Engineer: The target is large ribosomal subunit protein uL24 from Myxococcota, possibly just one domain of it: MMGQRLKKDDMVVVIAGRDKGAQGRVLKVMKDRERVLVEGINVVRRHTSPTPQNPEGGIIEKELPVHVSNVMIWDDSAETRTRVRYETDDEGQKTRVTVKGGKSLD

The starting binder is a nanobody: QVQLQESGGGLVQPGGSLRLSCAASGSTSSINAMGWYRQVPGKERELVATILSGGGKKFADSARGRFTISRGNAKNTVYLQMNNLKPEDTAVYYCWSGRYWYSLVGTWGQGTQVTVSS

Computed backbone of the complex, before any changes:
């Protein structure tokens, strides 16, 4: 899978592993580690220790990063995963556009 | 704190359609995920479909392509459109809300029976 330039707030779908098929918004891009944090994806649960005030303890849940190769852009209008291409807008700036649906991402 | 009101269950013939609705009320500001699970007697509840406040969705393999999930304009109501229903879809369907679809901390509705039978 060619590395697509993912950005915060992109909608992505997981293409491999436990969460395959699940969609989520990108919360953070970790370019130096080739990982992204995606809402609702790779969520782990950890039981906290009981205390006298809370004898059952508690459960915390949080997303952990996933490798960028495990996600693709999701085009809601075309209802499919897709690669992106670049187009030049009216002001001469390059924008990302989905290949499958032609949707501007920027 | 959060109350869930389900509707739309019932009896339908194979190949038919039903639309389930679930409205959340009360302390809804902490809700990030809503969706449905279903349960056949003697088996564990299984995910059918969920949707996050950001619009991300997850479906069980058995539901993919036949069911769609959406949230209402106020995002406190979730809809499950079930098409091409099969006898295997017969179950009690529970609305669920919480922070993430893997959360043990959340709210369950009382359930609505869906029966697919001729």
């Amino acid at each position: 899978m060619m590395g697509q330039r993912l950005k915060k707030d992109d909608m992505v779908v997981v293409i491999a592993g436990r969460d395959k098929g699940a969609q989520g918004r990108v919360l953070k891009v970790m370019k130096d580690r080739e990982r992204v944090l995606v809402e609702g994806i790779n969520v782990v649960r950890r039981h906290t220790s009981p205390t006298p005030q809370n004898p059952e303890g508690g459960i915390i849940e949080k997303e952990l990063p996933v490798h960028v190769s495990n996600v693709m852009i999701w085009d809601d209008s075309a209802e499919t995963r897709t690669r992106v291409r670049y187009e030049t807008d009216d002001e001469g700036q390059k924008t990302r556009v989905t290949v499958k649906g032609g949707k501007s991402l920027d | 704190q959060v109350q869930l009101q389900e509707s739309g269950g019932g009896l339908v013939q194979p190949g038919g359609s039903l639309r389930l609705s679930c409205a959340a009320s009360g302390s809804t500001s902490s809700i990030n995920a809503m969706g449905w699970y279903r349960q056949v007697p003697g088996k564990e509840r299984e995910l059918v479909a969920t949707i996050l406040s950001g619009g991300g969705k997850k479906f069980a393999d058995s539901a993919r392509g036949r069911f769609t999930i959406s949230r209402g304009n106020a995002k406190n109501t979730v809809y499950l459109q079930m098409n091409n229903l099969k006898p295997e879809d017969t179950a009690v369907y529970y609305c669920w809300s919480g922070r993430y679809w893997y959360s043990l901390v959340g709210t369950w509705g009382q359930g609505t029976q869906v029966t697919v039978s001729s």

How does it sit?

Analyst: It leans on CDR2 and CDR3, with residues numbered sequentially along each chain. CDR2 lies against the target's strand residues Ala22, Gln23 and Arg25 and its loop residue Glu39, which also hydrogen-bonds to Asn32 of CDR1. CDR3, from Tyr100 to Leu104, covers a patch including the target's Gly40, Val43, Arg45, Glu61 and Glu63. All structures and binding effects here come from computation, not measurement. Each mutant is compared with the template, meaning the best design so far.

Engineer: What does K57L+Y100H+W101T do?

Analyst: It is a poorer predicted binder. Leu57 keeps the backbone hydrogen bond to the target's Gln23. His100 still bonds to Glu63 but loses the tyrosine's contact with Gly40 and Val43, while Thr101 gives up the tryptophan's hold on Ala22, Gly40 and Ile41. Hydrogen bonding to Glu39 shifts from the binder's Asn32 to Ser53 and Gly54. Lost CDR3 packing may matter, but no replacement is isolated.

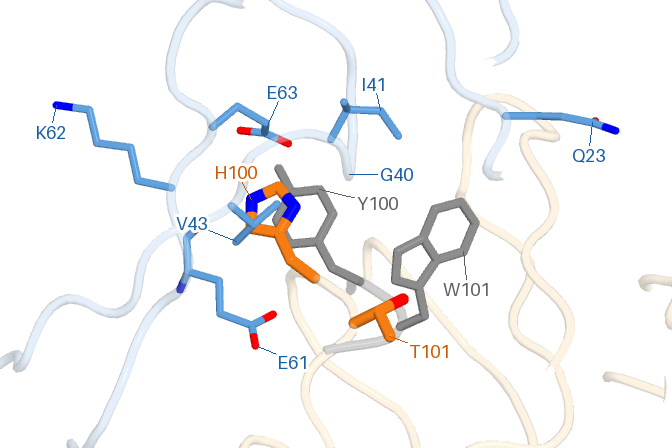
Y100H and W101T near the target's Gly40, Val43, Glu61 and Glu63, with old side chains gray, new ones orange and target residues blue. In every panel, a dashed line is a polar contact in that particular model; the text follows the consensus of the predictions, so the two can differ.

Engineer: And G54M, in CDR2?

Analyst: Predicted affinity is about unchanged, so the template stays. Met54 keeps the glycine's backbone bond to the target's Arg25 and adds side-chain contact with Arg25, Leu27 and Glu39. There seems to be room here, though filling it brings no clear gain.

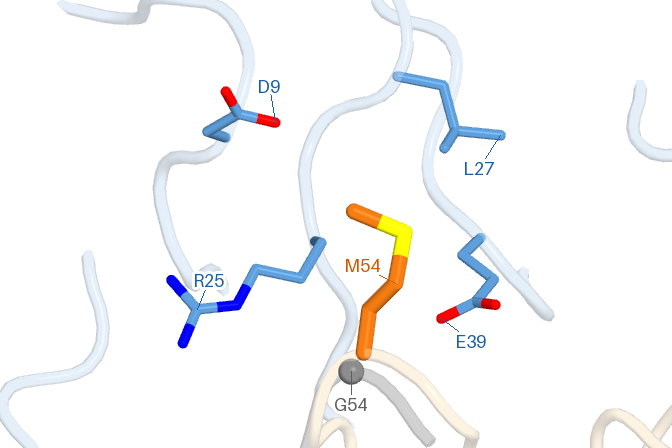
G54M with the target's Arg25, Leu27 and Glu39.

Engineer: What about N32R+G54F+K57Y?

Analyst: It scores far below the template. The model cannot place it reliably, so there are no new contacts to set against the old bonds to the target's Glu39, Arg25 and Gln23. Three bulkier residues could crowd this edge, but the cause is unresolved.

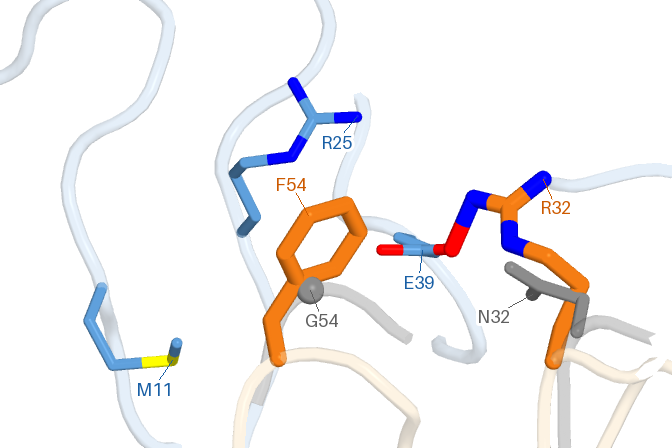
G54F and N32R with the target's Met11, Arg25 and Glu39.

Engineer: Suppose the only replacement is N32Y.

Analyst: That is predicted to diminish binding. Tyr32 hydrogen-bonds to the target's Glu39, as the asparagine does, and also rests against it. Elsewhere, the binder's Ser103 loses its bond to Glu61, so accommodating the ring may shift CDR3.

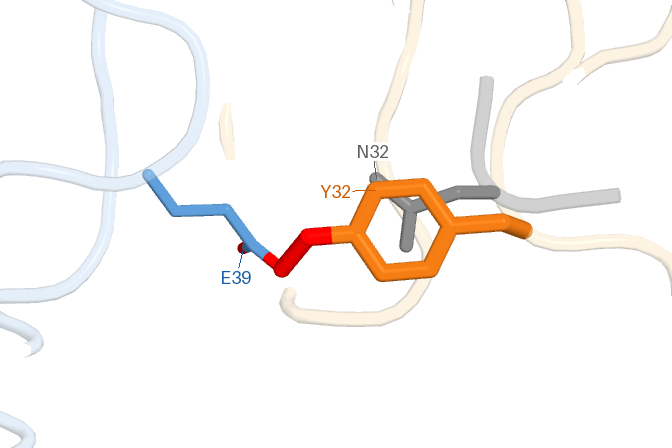
N32Y beside the target's Glu39.

Engineer: How does K57S+Y100R+S103R fare?

Analyst: Predicted affinity falls sharply, and no dependable pose emerges. In the template, Tyr100 and Ser103 hydrogen-bond to the target's Glu63 and Glu61. Arginines might seem natural partners for those acids, but charge matching only helps if the long side chains fit. The replacement at 57 could also contribute.

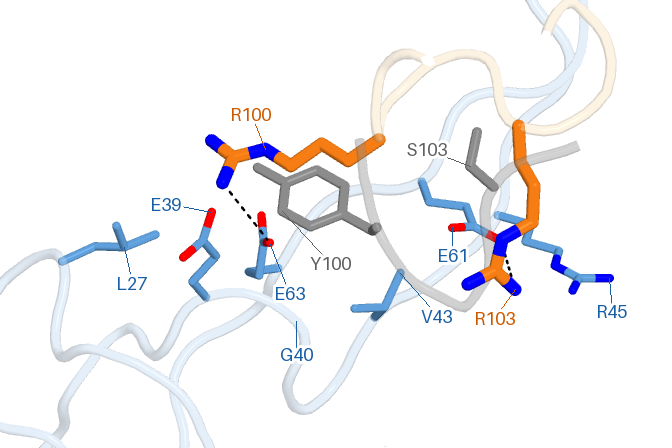
Y100R and S103R with the target's Val43, Arg45, Glu61 and Glu63.

Engineer: And N32M+Y100L+Y102S?

Analyst: It scores about level with the template, which stays. Met32 only grazes the target's Glu39, and the binder's Ser53 picks up a bond there. Leu100 keeps contact with Val43 and Glu61 but drops Gly40 and Glu63. Ser102 gives up the tyrosine's contacts with Asp19 and Val43 and bonds to Arg45 and Glu61, while Ser103 loses its Glu61 bond. These polar partners appear able to trade places.

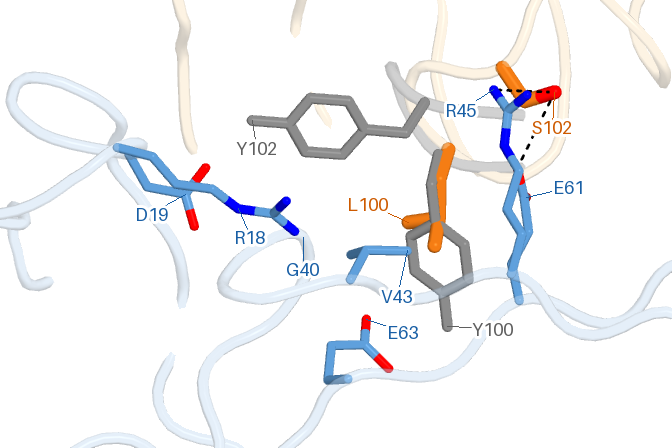
Y100L and Y102S with the target's Asp19, Val43, Arg45 and Glu61.

Engineer: What happens with S103T, in CDR3?

Analyst: Predicted binding hardly moves, and the serine stays. It bonds to the target's Glu61, whereas Thr103 makes no lasting contact. That bond looks dispensable, so its loss alone probably doesn't explain the N32Y result.

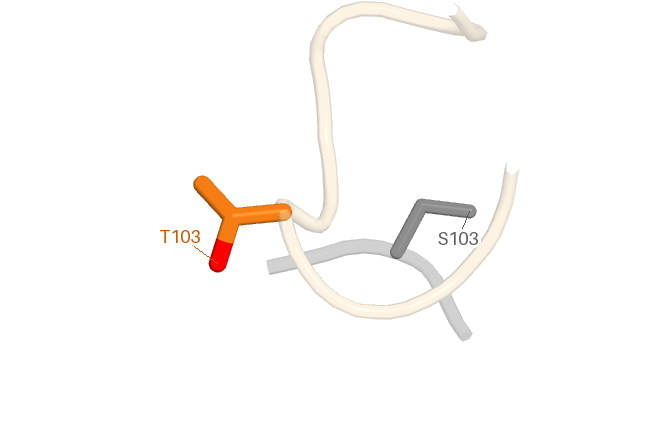
S103T, with the old binder laid onto the new pose and no target residue close enough to draw.

Engineer: Back in CDR2, what about G56L?

Analyst: By the model, it is far less likely to bind. Gly56 just brushes the target's Met11, Gln23 and Gly24, and with leucine the placement becomes uncertain. A glycine with little contact can still matter, either by letting two backbones approach closely or by allowing a turn that other residues resist.

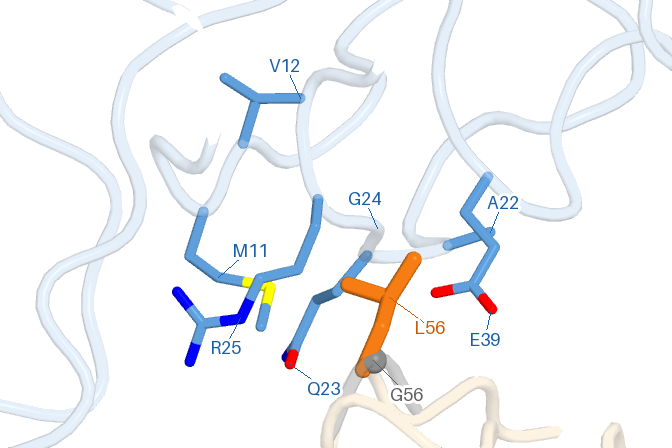
G56L laid onto the template's pose, near the target's Met11, Gln23 and Gly24.

Engineer: How about L52V?

Analyst: The mutant scores below the template. Leu52 rests against the target's Glu39, and the valine version has no reliable pose. Valine is also hydrophobic, but it is shorter and branches next to the backbone, so shape may be the issue.

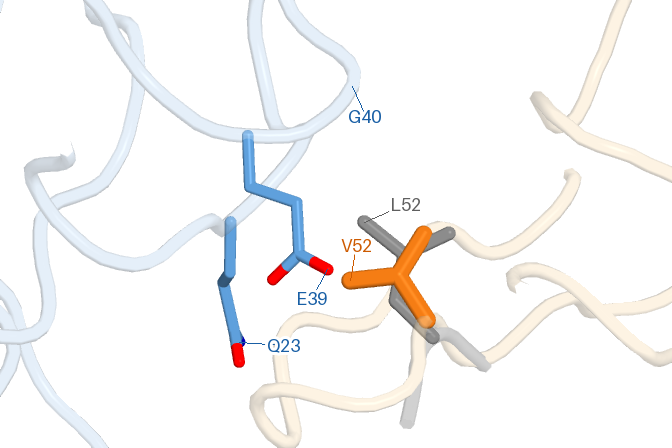
L52V with the target's Gln23, Glu39 and Gly40.

Engineer: What comes of G56I+Y100F+S103G?

Analyst: It is a much poorer predicted binder, with no trustworthy placement. It removes the hydroxyls that bond to the target's Glu63 and Glu61, and again puts a side chain at 56. Given G56L, that is a plausible culprit, and the other replacements can't be judged here.

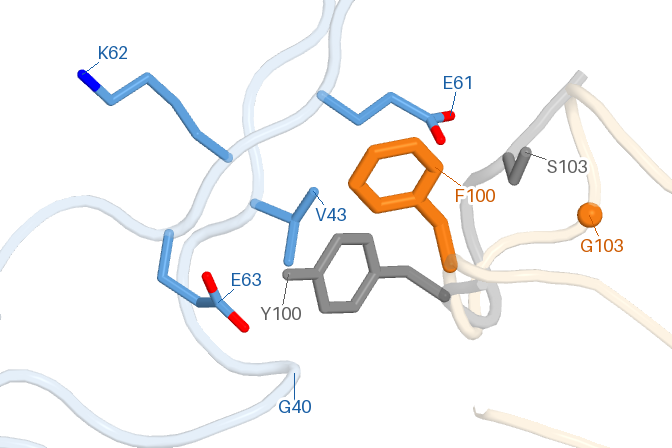
Y100F and S103G laid onto the template's pose, near the target's Val43, Glu61 and Glu63.

Engineer: And L52F+Y102L+L104V?

Analyst: Predicted affinity drops steeply, and the model settles on no clear arrangement. The template's Leu52 contacts the target's Glu39, Tyr102 reaches Asp19, Val43 and Arg45, and Leu104 lies against Arg45 and Ile59. With both loops altered, the loss can't be assigned to one position.

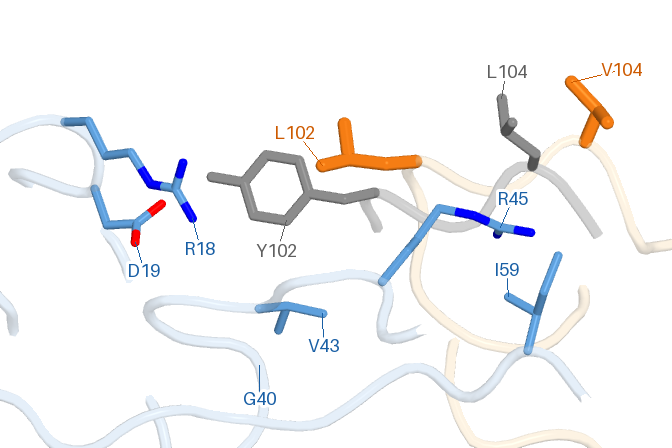
L104V and Y102L with the target's Asp19, Val43, Arg45 and Ile59.

Engineer: What does G55T do?

Analyst: It is predicted to diminish binding greatly. Gly55 only skims the target's Met11 and Gln23, yet the threonine mutant cannot be positioned with confidence. The CDR2 turn may depend on glycine's backbone freedom.

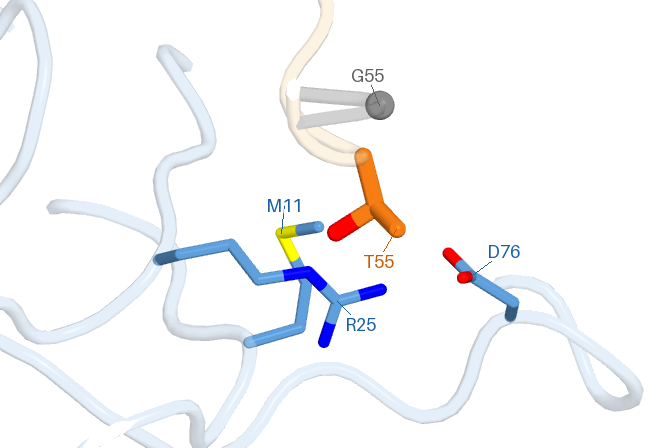
G55T laid onto the template's pose, near the target's Met11, Arg25 and Asp76.

Engineer: And next door, G56T?

Analyst: This scores far below the template, again without a dependable pose. Threonine is smaller and more polar than leucine, yet it also fares badly in place of the glycine near the target's Gln23 and Gly24. That suggests the trouble is having a side chain here at all.

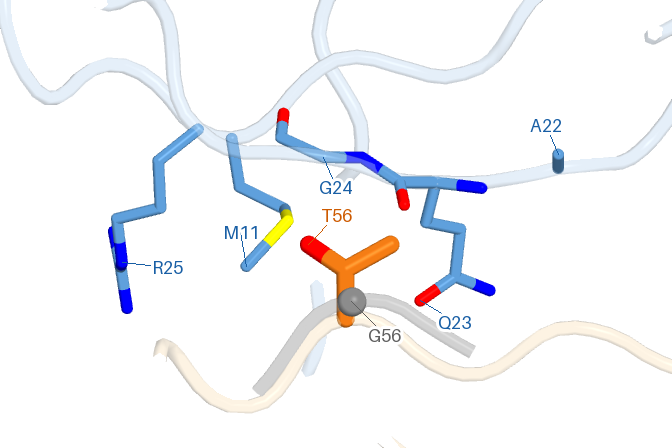
G56T laid onto the template's pose, near the target's Met11, Gln23 and Gly24.

Engineer: What about W101P, in CDR3?

Analyst: It is a better predicted binder and becomes the template. Trp101 lies against the target's Ala22, Gly40 and Ile41 and bonds to the Gly40 backbone, whereas Pro101 just grazes Gly40. The binder's Lys57 gains another backbone bond to Gln23. Proline may stiffen CDR3 in a useful shape or let CDR2 settle closer. The tryptophan's broad contact is apparently unnecessary.

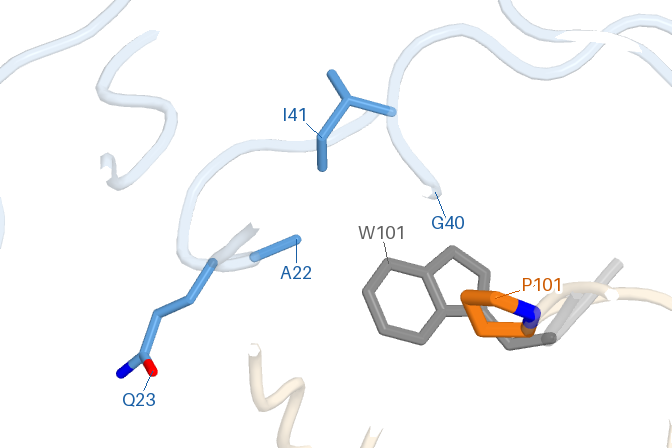
W101P with the target's Ala22, Gln23, Gly40 and Ile41.

Engineer: With Pro101 in place, what does L104D do?

Analyst: Predicted affinity rises, and Asp104 is carried forward. In the proline template, Leu104 makes only glancing contact with the target's Arg45. Aspartate forms a salt bridge with it, so the gain plausibly comes from exchanging a little-used hydrophobic group for a complementary charge.

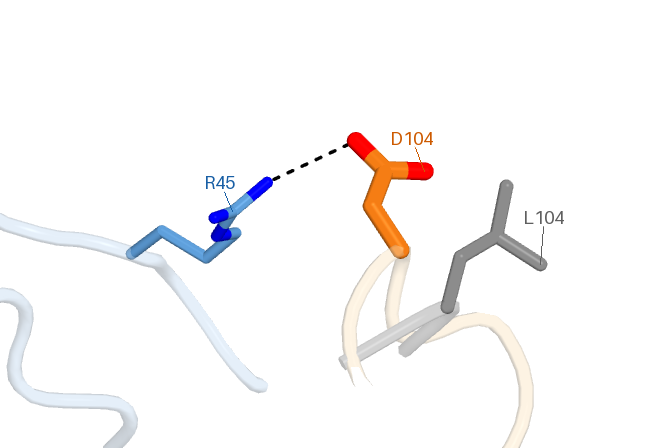
L104D beside the target's Arg45.

Engineer: How does L52E fare on that template?

Analyst: It is far less likely to bind, by the model, and its pose is unresolved. The leucine lies against the target's Glu39, so a glutamate would probably bring two negative charges together while removing hydrophobic contact.

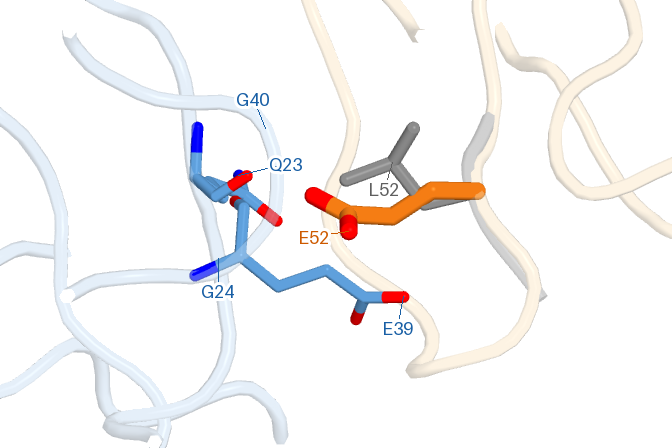
L52E laid onto the template's pose, near the target's Gln23, Glu39 and Gly40.

Engineer: And L52R+G56I+K57R?

Analyst: It scores far below the template, with no reliable placement to inspect. Arg52 could in principle pair with the target's Glu39, and Arg57 could keep the lysine's backbone bonds to Gln23. But Gly56 is also replaced, which may be enough to spoil the fit, so the arginines can't be judged separately.

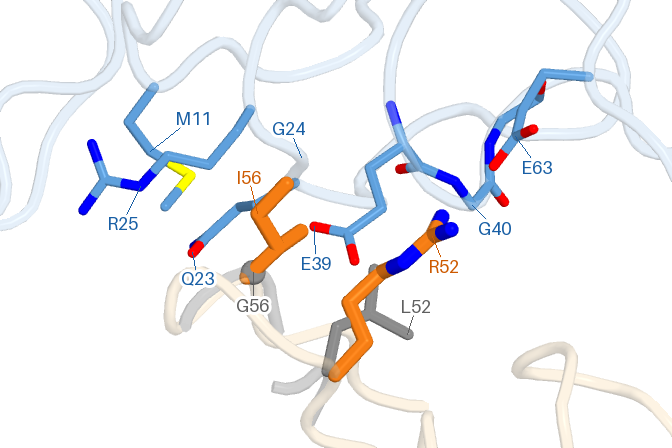
L52R and G56I laid onto the template's pose, near the target's Gln23, Gly24 and Glu39.

Engineer: What about G54M+R99K+Y100F?

Analyst: The combination is predicted to boost binding and becomes the template. Met54 keeps the backbone bond to the target's Arg25 and lies along Arg25 and Glu39. Lys99 has no persistent contact, where arginine brushes Glu61. Phe100 loses the Glu63 hydrogen bond and the Gly40 contact, but rests on Val43, Glu61, Lys62 and Glu63. The binder's Lys58 loses a bond to the Lys20 backbone. Nonpolar packing may outweigh the lost bonds, but G54M alone is neutral on the starting design, and no single replacement can take the credit.

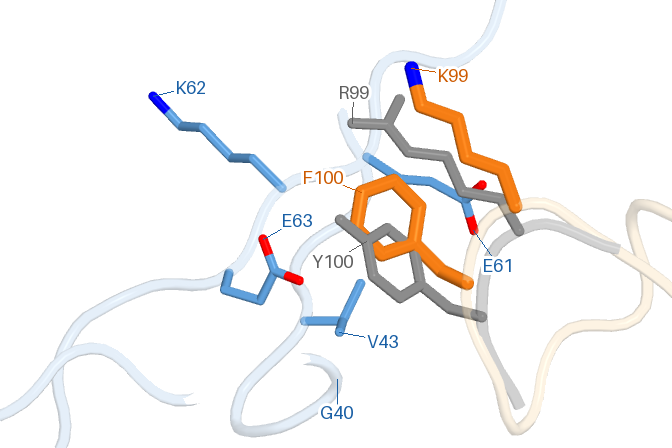
Y100F and R99K with the target's Val43, Glu61, Lys62 and Glu63.

Engineer: And L52T?

Analyst: Predicted affinity falls a long way. Thr52 keeps the leucine's contact with the target's Glu39 and even adds a hydrogen bond, so the contacts don't explain the loss. Together with valine and glutamate, it suggests that leucine's shape and nonpolar character both count.

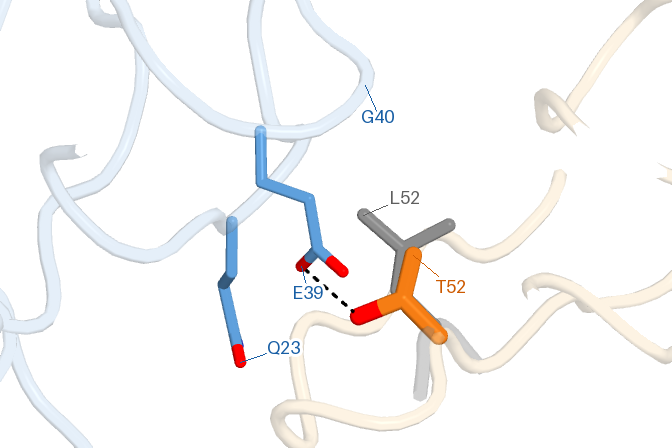
L52T with the target's Gln23, Glu39 and Gly40.

Engineer: Which design comes out best overall?

Analyst: The one carrying G54M+R99K+Y100F+W101P+L104D, a far better predicted binder than the start, with a confidently modelled interface. Its sequence is: QVQLQESGGGLVQPGGSLRLSCAASGSTSSINAMGWYRQVPGKERELVATILSMGGKKFADSARGRFTISRGNAKNTVYLQMNNLKPEDTAVYYCWSGKFPYSDVGTWGQGTQVTVSS

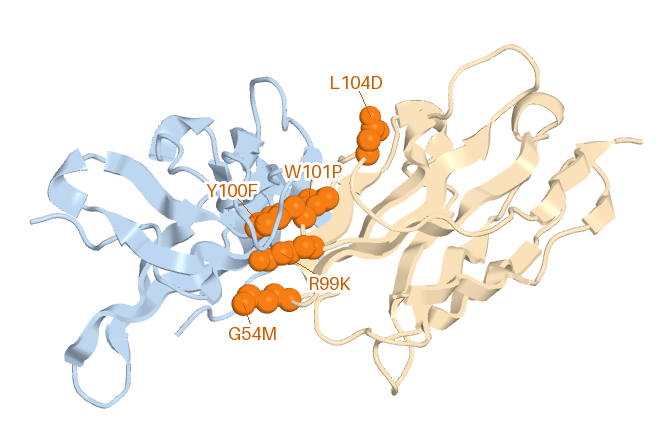
The final complex, with the target pale blue, the binder pale orange and side chains that differ from the start as orange spheres.

Engineer: So what does this target want from a binder?

Analyst: The predictions favor a CDR2 that fits closely against the target's strands. The binder's Met54 and Lys57 bond through their backbones to Arg25 and Gln23, Lys58 rests on Ala22, and Leu52 and Ser53 meet Glu39 with nonpolar contact and a hydrogen bond respectively. Leucine is preferred at 52 and glycine at 55 and 56, while 54 has room for methionine.

In CDR3, they favor a hydrophobic residue at 100, phenylalanine in the best design, lying over the target's Val43 and Glu61 to Glu63, and a compact proline at 101 against Gly40. Ser103 bonds to Glu61 but seems replaceable. Aspartate is favored over leucine at 104, although its salt bridge to Arg45 is not among the final model's contacts, so that pairing is less certain.

They argue against side chains at 55 or 56, shorter or acidic residues at 52, and tyrosine at 32. An extra contact or hydrogen bond is not enough by itself to raise predicted affinity.